# Side-chain replacements in a minibinder against a bulb-type lectin domain-containing protein

The target is a bulb-type lectin domain-containing protein from Magnoliopsida.

Target sequence: MASPARVTAILLILTLFSSEITAEDLLFNGESLNPNEFLENGPYRLIMQGDCNLVLYVNRSRALWSSRTNGRGTSCKATLQNNGNLVVLSGSDVIWTSNSARGPNQYRLIVQGDGNVVIYGAALWATNTVQSRRKRLL

Starting binder sequence: QARSPGSGGLTPAERRMVRIMLRAIARLARRDPRLALRAFQLVRDEVERFAGIEALREVHAELDEEEQDAIRGLYRRVVAERR

Here is the predicted structure of the unmutated complex.
Amino acid sequence: MASPARVTAILLILTLFSSEITAEDLLFNGESLNPNEFLENGPYRLIMQGDCNLVLYVNRSRALWSSRTNGRGTSCKATLQNNGNLVVLSGSDVIWTSNSARGPNQYRLIVQGDGNVVIYGAALWATNTVQSRRKRLL
Amino acid sequence: QARSPGSGGLTPAERRMVRIMLRAIARLARRDPRLALRAFQLVRDEVERFAGIEALREVHAELDEEEQDAIRGLYRRVVAERR
Repeated sequence: MASPARVTAILLILTLFSSEITAEDLLFNGESLNPNEFLENGPYRLIMQGDCNLVLYVNRSRALWSSRTNGRGTSCKATLQNNGNLVVLSGSDVIWTSNSARGPNQYRLIVQGDGNVVIYGAALWATNTVQSRRKRLL
Repeated sequence: QARSPGSGGLTPAERRMVRIMLRAIARLARRDPRLALRAFQLVRDEVERFAGIEALREVHAELDEEEQDAIRGLYRRVVAERR
């Protein structure tokens, strides 16, 4: 649980540049959409609705897909789990799942500009040949 | 090189909030690099205090390359503008 001091500091920093904040288009494993939170890319919005339905809209009006879970729980949240599974939870109850568990790894869910929503796994191989040391972040 | 999310002591909610802030800072850097630097230094100081600098580096690595570059170049741009 985040401490009150951490939350306060983060909120204060957000007021400095609120005009530059835009909706995110992605969710990393371990992250959630709480009721009425959403991801967005152009006209496409994936929203965890307050009625416990997880819905992908185009132009905020036409549903392209839903979990079909409206009314099945209260204060539902959509969580991308560390095993790659996307779940809609009401408290500890699993209301819906994408059935995409693959084991612990790095995953991300992306609302794409083409209207698709995709869970991607982590990079599987790299040469590790990034040039130059990462400088201190200022 | 990207590193695994979650090392370094940020909760998932905190990690997402820091990512949102860093993306906003990257956008601000194009029009107001002095303010972007001040905002970045505030975020860096708070994250370092409660989660360590490695947590910030991990969140920075989650950004796209343009965003990473915008943040990485802030100090140089501000120093150059003082000349």

All structures and outcomes here are computed predictions, with no measurements behind them.

## Step 1: R3N + R16T + L74M

R3N + R16T + L74M scores below the starting binder, which remains the working design. The replacements remove positive charges from the N-terminal loop and helix 1, and put a more flexible side chain in helix 4. Neither binder is placed reliably on the target, so contacts cannot explain the decline.

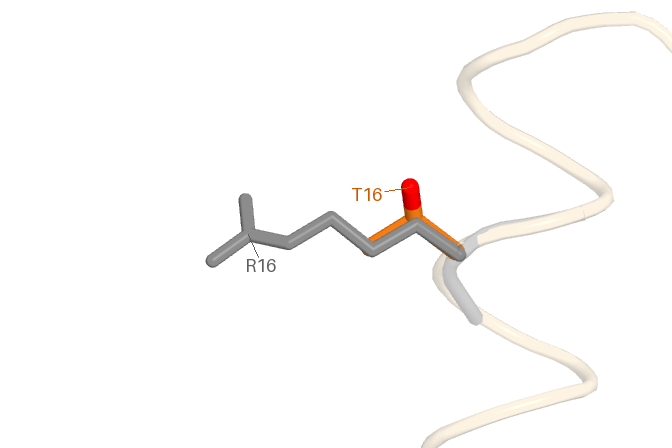
R16T, with the old binder laid onto the new pose, the old side chain gray and the new orange; target residues, blue in close-ups, are too distant to appear. The close-ups each come from a single predicted structure, whose polar contacts are dashed; the discussion ignores those that don't recur across predictions.

## Step 2: M21A

M21A leaves predicted affinity about the same and is not kept. Trimming this helix 1 side chain to a methyl group still yields no dependable binding mode.

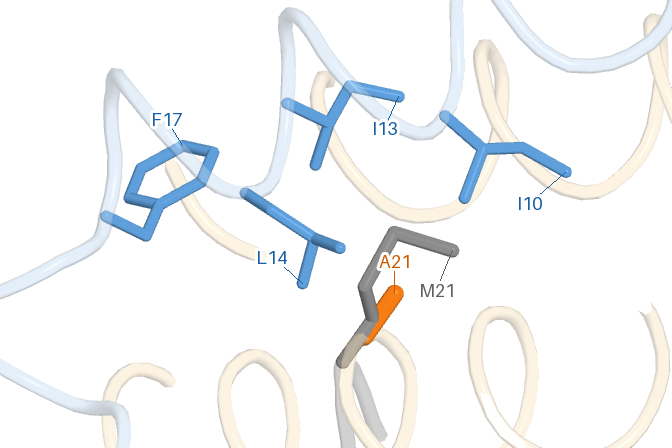
M21A with target Ile10, Ile13, Leu14 and Phe17.

## Step 3: R19K + I20K

R19K + I20K ranks lower and is discarded. Helix 1 retains a positive charge at position 19 and gains another in place of a hydrophobic side chain. With the placement still uncertain, the cause is unclear.

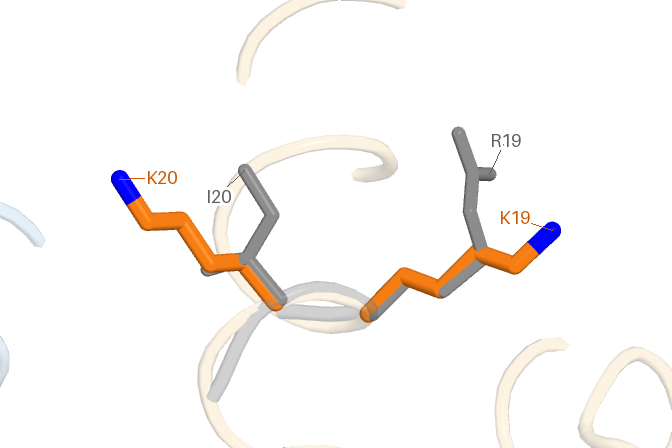
R19K + I20K, with the old binder laid onto the new pose and no target residue near enough to draw.

## Step 4: P12A + L42E + D64S

With P12A + L42E + D64S, predicted affinity falls, and the starting binder stays. Helix 1 loses a proline, helix 2 gains an acid and a loop loses one, but there is no trustworthy interface in which to interpret these changes.

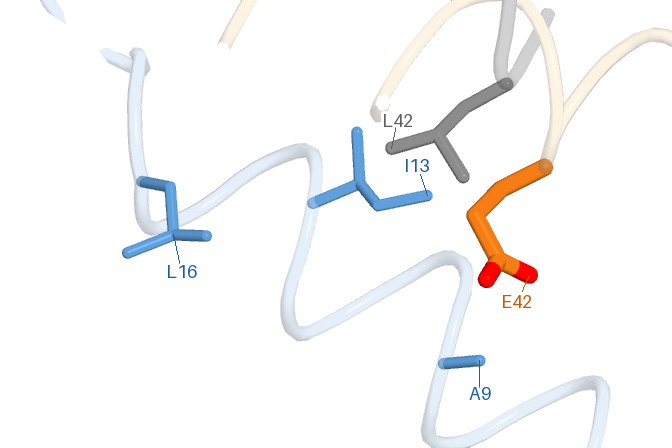
L42E with target Ala9, Ile13 and Leu16.

## Step 5: R44L + R76K

R44L + R76K is predicted to be tolerated, scoring about level with the working design, and is not adopted. It removes a charge from helix 2 and conserves one in helix 4, while the binding mode stays unresolved.

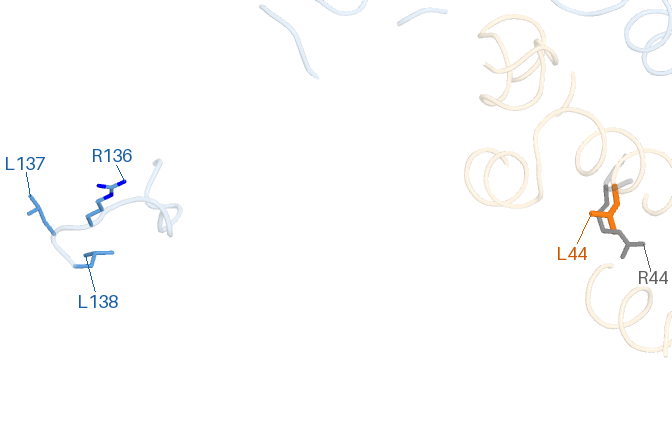
R44L with target Arg136, Leu137 and Leu138.

## Step 6: Q1M + M21F + R23D

Q1M + M21F + R23D scores below the working design and is dropped. The N-terminus becomes more hydrophobic, and helix 1 receives an aromatic ring and a charge reversal. Both complexes are too uncertain to suggest a reason.

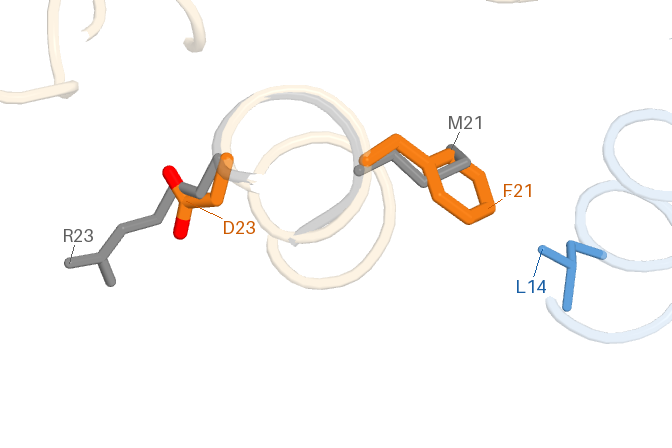
M21F + R23D with target Leu14, the old binder laid onto the new pose.

## Step 7: P12A + L28V + E62Q

P12A + L28V + E62Q ranks higher and becomes the working design. The binder now has a credible position on the target. In helix 1, Ala12 rests against target Glu31, and Val28 against target Phe17 and Glu20. In helix 3, Gln62 meets target Phe28.

Neutralizing binder Glu62 may ease the approach to an acidic region of the target, and the smaller valine may fit better beside the aromatic ring. No replacement is isolated, however, and P12A also belongs to the lower-scoring combination of step 4.

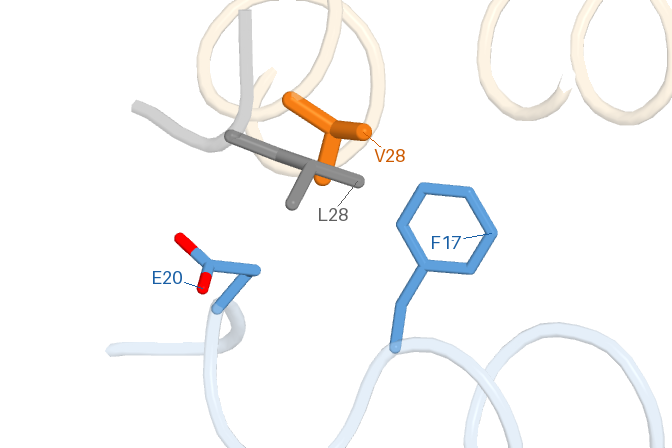
L28V with target Phe17 and Glu20.

## Step 8: R19M + R31H

R19M + R31H is predicted to be severely damaging and is rejected. In the working design's helix 1, Arg19 forms salt bridges with target Glu24 and Glu31 and lies against Phe28, while binder Arg31 pairs with target Glu20. Methionine is neutral and histidine mostly so, and the loss of charge pairing probably explains why the variant no longer docks reliably.

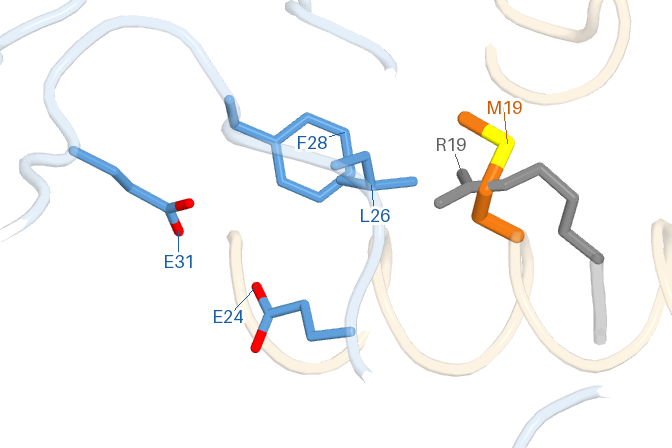
R19M with target Glu24, Leu26, Phe28 and Glu31.

## Step 9: R19K + I20D + Q62Y

R19K + I20D + Q62Y ranks far lower and is set aside, with no convincing complex. Binder Ile20 ordinarily contacts target Ile21 and Glu24, so aspartate would exchange hydrophobic packing for repulsion. Lysine at binder position 19 may span two glutamates less well than arginine, and Tyr62 may crowd target Phe28. Their effects cannot be separated.

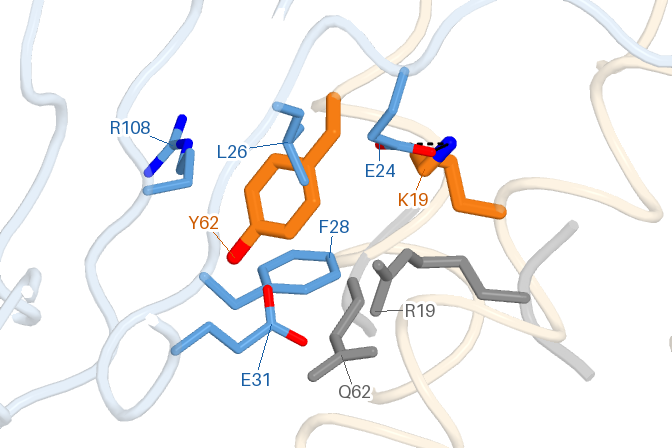
R19K + Q62Y with target Glu24, Leu26, Phe28, Glu31 and Arg108.

## Step 10: A2Q + R23E

With A2Q + R23E, predicted affinity falls steeply, and the working design stands. Binder Ala2, in a loop, has no persistent partner, whereas Arg23 in helix 1 forms salt bridges with target Glu24 and Asp25. Turning that attraction into repulsion is the likelier reason the binding mode becomes uncertain.

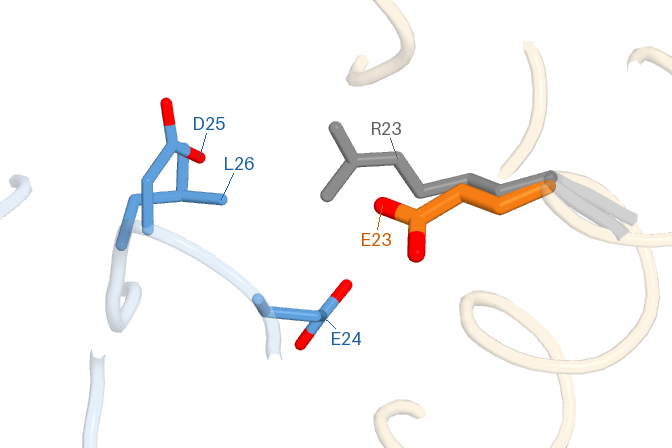
R23E with target Glu24, Asp25 and Leu26, the variant laid onto the earlier design's pose.

## Step 11: M21A + R57Y

M21A + R57Y scores far above the working design and takes its place. In helix 1, Ala21 preserves methionine's contact with target Leu14 using much less bulk. In helix 3, Tyr57 lies against target Leu138, where arginine met Leu137. Elsewhere, binder Gly9 gains a backbone hydrogen bond to target Arg6, and binder Ala12 and Glu14 reach target Gly30 and Ala2, respectively. Binder Arg23 gives up its salt bridge to target Asp25.

Alanine may let the helices settle closer, and an aromatic ring plausibly suits the target's terminal leucines. M21A alone makes little difference in step 2, but that binder has no settled interface, so the gain cannot be assigned to R57Y alone.

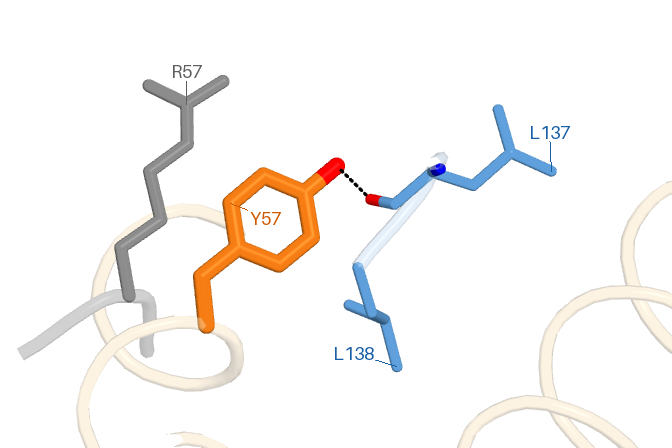
R57Y with target Leu137 and Leu138.

## Step 12: R31K + L42D + E46L

R31K + L42D + E46L ranks far lower and is not retained. Binder Glu46, in helix 2, nestles against target residues Arg6 to Ala9 and hydrogen-bonds to the backbone of Thr8, Ala9 and Ile10. This resembles a cap on the start of a helix, which leucine cannot supply. Binder Asp42 also puts a charge where leucine grazed target Ala9 and Ile13, and binder Lys31 may alter the salt bridge to target Glu20. Any of these could contribute to the loss of a well-defined complex.

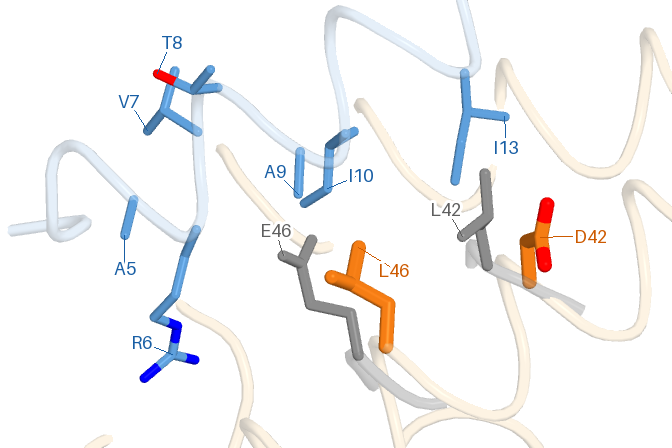
E46L + L42D with target Ala5 to Ile10 and Ile13.

## Step 13: E14H + F50L + I71M

E14H + F50L + I71M is predicted to be strongly damaging and is discarded. In helix 1, Glu14 forms a salt bridge with target Arg6 and touches Ala2 and Val7; histidine sustains none of this. In helix 2, Leu50 still meets target Arg6 but lacks phenylalanine's backbone hydrogen bond to it and its contact with Ala5. Position 71, in helix 4, has no lasting partner either way.

The bond from binder Gly9 to target Arg6 also disappears, as does the packing of binder Ala21 and Glu46 against target Leu14 and Thr8, respectively. The pattern suggests a loosened hold around the start of the target helix.

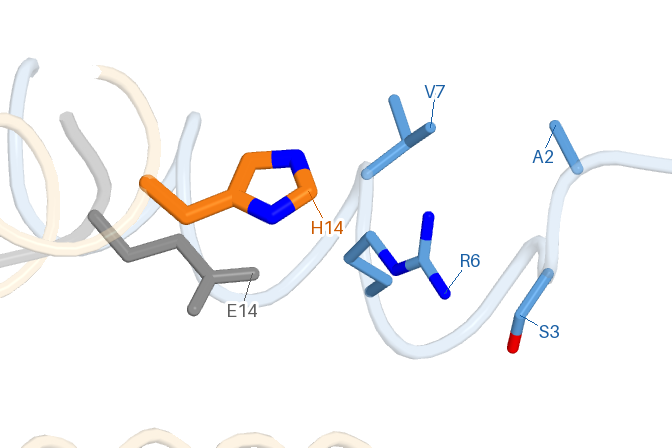
E14H with target Ala2, Ser3, Arg6 and Val7.

## Step 14: R31H + A39F + V43L

R31H + A39F + V43L scores far below the working design and is dropped, its placement no longer credible. In helix 2, Ala39 fits against target Ile13 and Phe17, and Val43 against that same isoleucine. Larger side chains may overfill this space, although the probable loss of binder Arg31's salt bridge to target Glu20 could matter too.

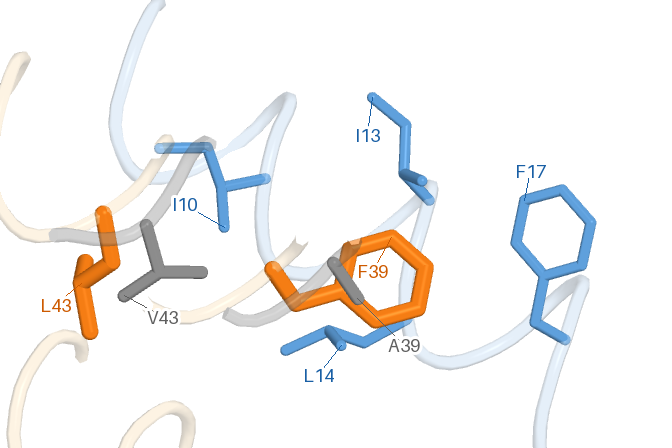
A39F + V43L with target Ile10, Ile13, Leu14 and Phe17.

## Step 15: L42E

With L42E alone, predicted affinity falls, so leucine stays. This helix 2 residue only brushes target Ala9 and Ile13, and glutamate keeps just the faint contact with Ala9. Farther away, binder Ala12 and Arg16 lose packing against target Gly30 and Leu27, respectively. Target Thr22 loses a backbone hydrogen bond with binder Arg23 but gains a hydrogen bond and packing with binder Arg27. A charge at this hydrophobic rim seems to shift the wider interface.

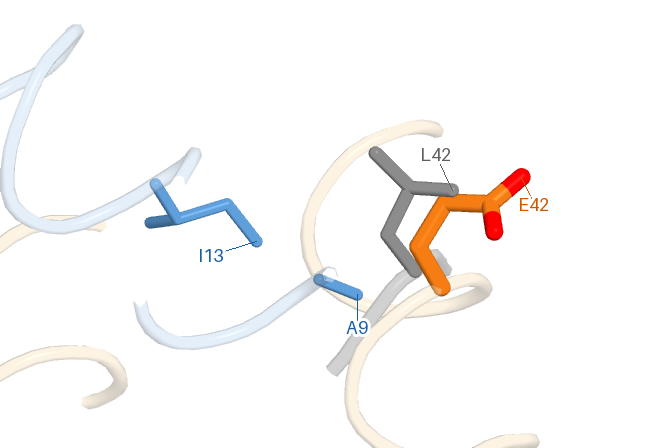
L42E with target Ala9 and Ile13.

## Step 16: R23D + Q62S + D64S

R23D + Q62S + D64S ranks much lower, has no dependable binding mode and is rejected. Binder Arg23 hydrogen-bonds to the side chain and backbone of target Thr22 and lies against Glu24, which would likely repel aspartate. This agrees with step 10, though neither step isolates the reversal. Binder Ser62 may also be too short to reach target Phe28, while the loop residue Asp64 has no regular target contact to lose.

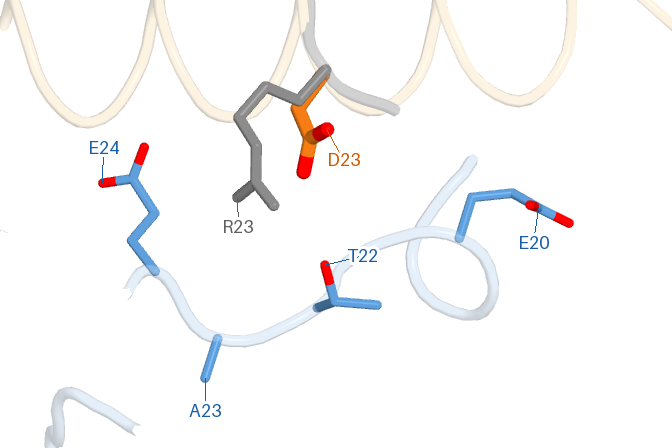
R23D with target Glu20, Thr22, Ala23 and Glu24, the variant laid onto the earlier design's pose.

## Step 17: R16H

R16H makes predicted affinity fall sharply and is not kept. From helix 1, Arg16 forms salt bridges with target Glu24 and Glu37, hydrogen-bonds to the Ser32 backbone and lies along Leu27 and Glu31. Histidine probably lacks both the reach and the charge for this network. This one replacement is enough to leave the complex without a reliable geometry.

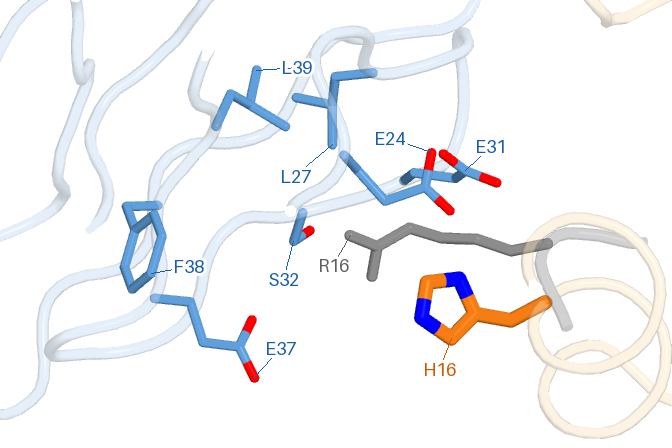
R16H with target residues including Glu24, Leu27, Glu31, Ser32 and Glu37.

## Step 18: R76A

R76A is predicted to be advantageous and is carried into the working design. Binder Arg76, in helix 4, sits near target Arg136, whereas alanine makes no lasting contact, so the benefit probably comes from relieving repulsion. The target's tail also changes partners: binder Phe40 now meets target Leu137 and Leu138, and binder Arg44 hydrogen-bonds to the Leu138 backbone. In exchange, binder Tyr57 leaves target Leu138 and binder Tyr75 leaves target Leu137.

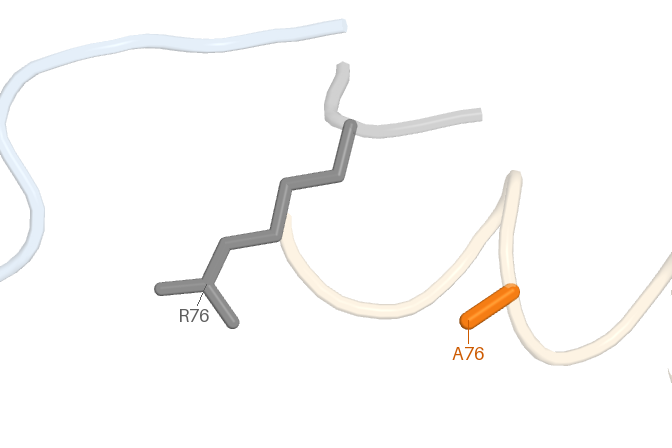
R76A, with the old binder laid onto the new pose and no target residue near enough to draw.

## Step 19: R16S + R27N + R44V

R16S + R27N + R44V scores far below the working design and is discarded, with no secure placement on the target. Serine is too short to reproduce binder Arg16's network. Asparagine cannot maintain the salt bridge from Arg27, in helix 1, to target Glu20, and valine's side chain cannot hydrogen-bond to target Leu138. Step 17 suggests that losing Arg16 could suffice, though the other replacements may contribute.

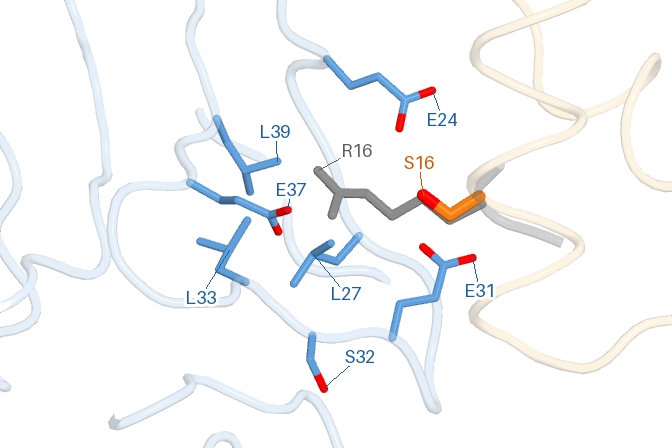
R16S with target residues including Glu24, Glu31, Ser32 and Glu37, the variant laid onto the earlier design's pose.

## The resulting design

The best design is that of step 18, which carries P12A + M21A + L28V + R57Y + E62Q + R76A. It ranks far higher than the starting binder, and its interface is predicted with confidence.

Final binder sequence: QARSPGSGGLTAAERRMVRIALRAIARVARRDPRLALRAFQLVRDEVERFAGIEALYEVHAQLDEEEQDAIRGLYARVVAERR

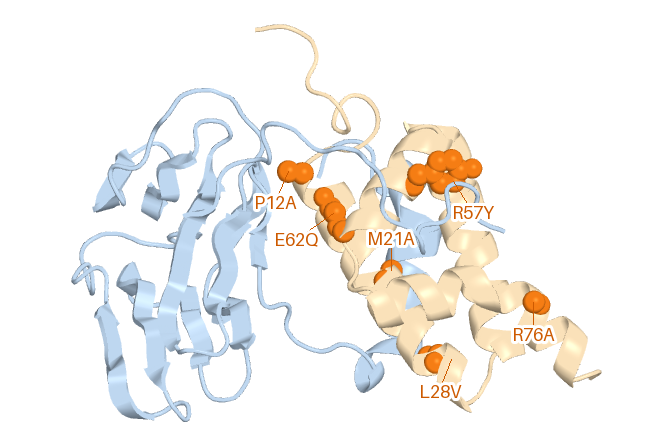
The whole final complex, with the target pale blue, the binder pale orange and side chains that differ from the start as orange spheres.

## What the target wants from a binder

The predictions favor long, positive side chains along helix 1. Binder Arg16, Arg19, Arg23, Arg27 and Arg31 face an acidic surface formed by target Glu20, Glu24, Glu31 and Glu37. Arg16 has the most direct support, since the others change only in combinations. At the start of the target helix, acids are preferred: binder Glu14 pairs with target Arg6, and binder Glu46 accepts backbone hydrogen bonds, with binder Phe50 packing nearby.

Between these polar regions, the models favor compact hydrophobic residues. Binder Ile20, Ala21, Val28, Ala39 and Val43 fit against target Ile13, Leu14, Phe17 and Ile21, with binder Leu42 at the rim. Binder Gln62 meets target Phe28, and the aromatic binder residues Phe40, Tyr57 and Tyr75 receive the target's terminal leucines. Alanine is preferred to arginine at binder position 76, near target Arg136.

The predictions disfavor shortening, neutralizing or reversing the helix 1 arginines, and placing an acid at binder position 42. With less certainty, because the evidence comes from combined replacements, they also disfavor a charge at binder position 20, added bulk at 39 and 43, and loss of the acids at 14 and 46.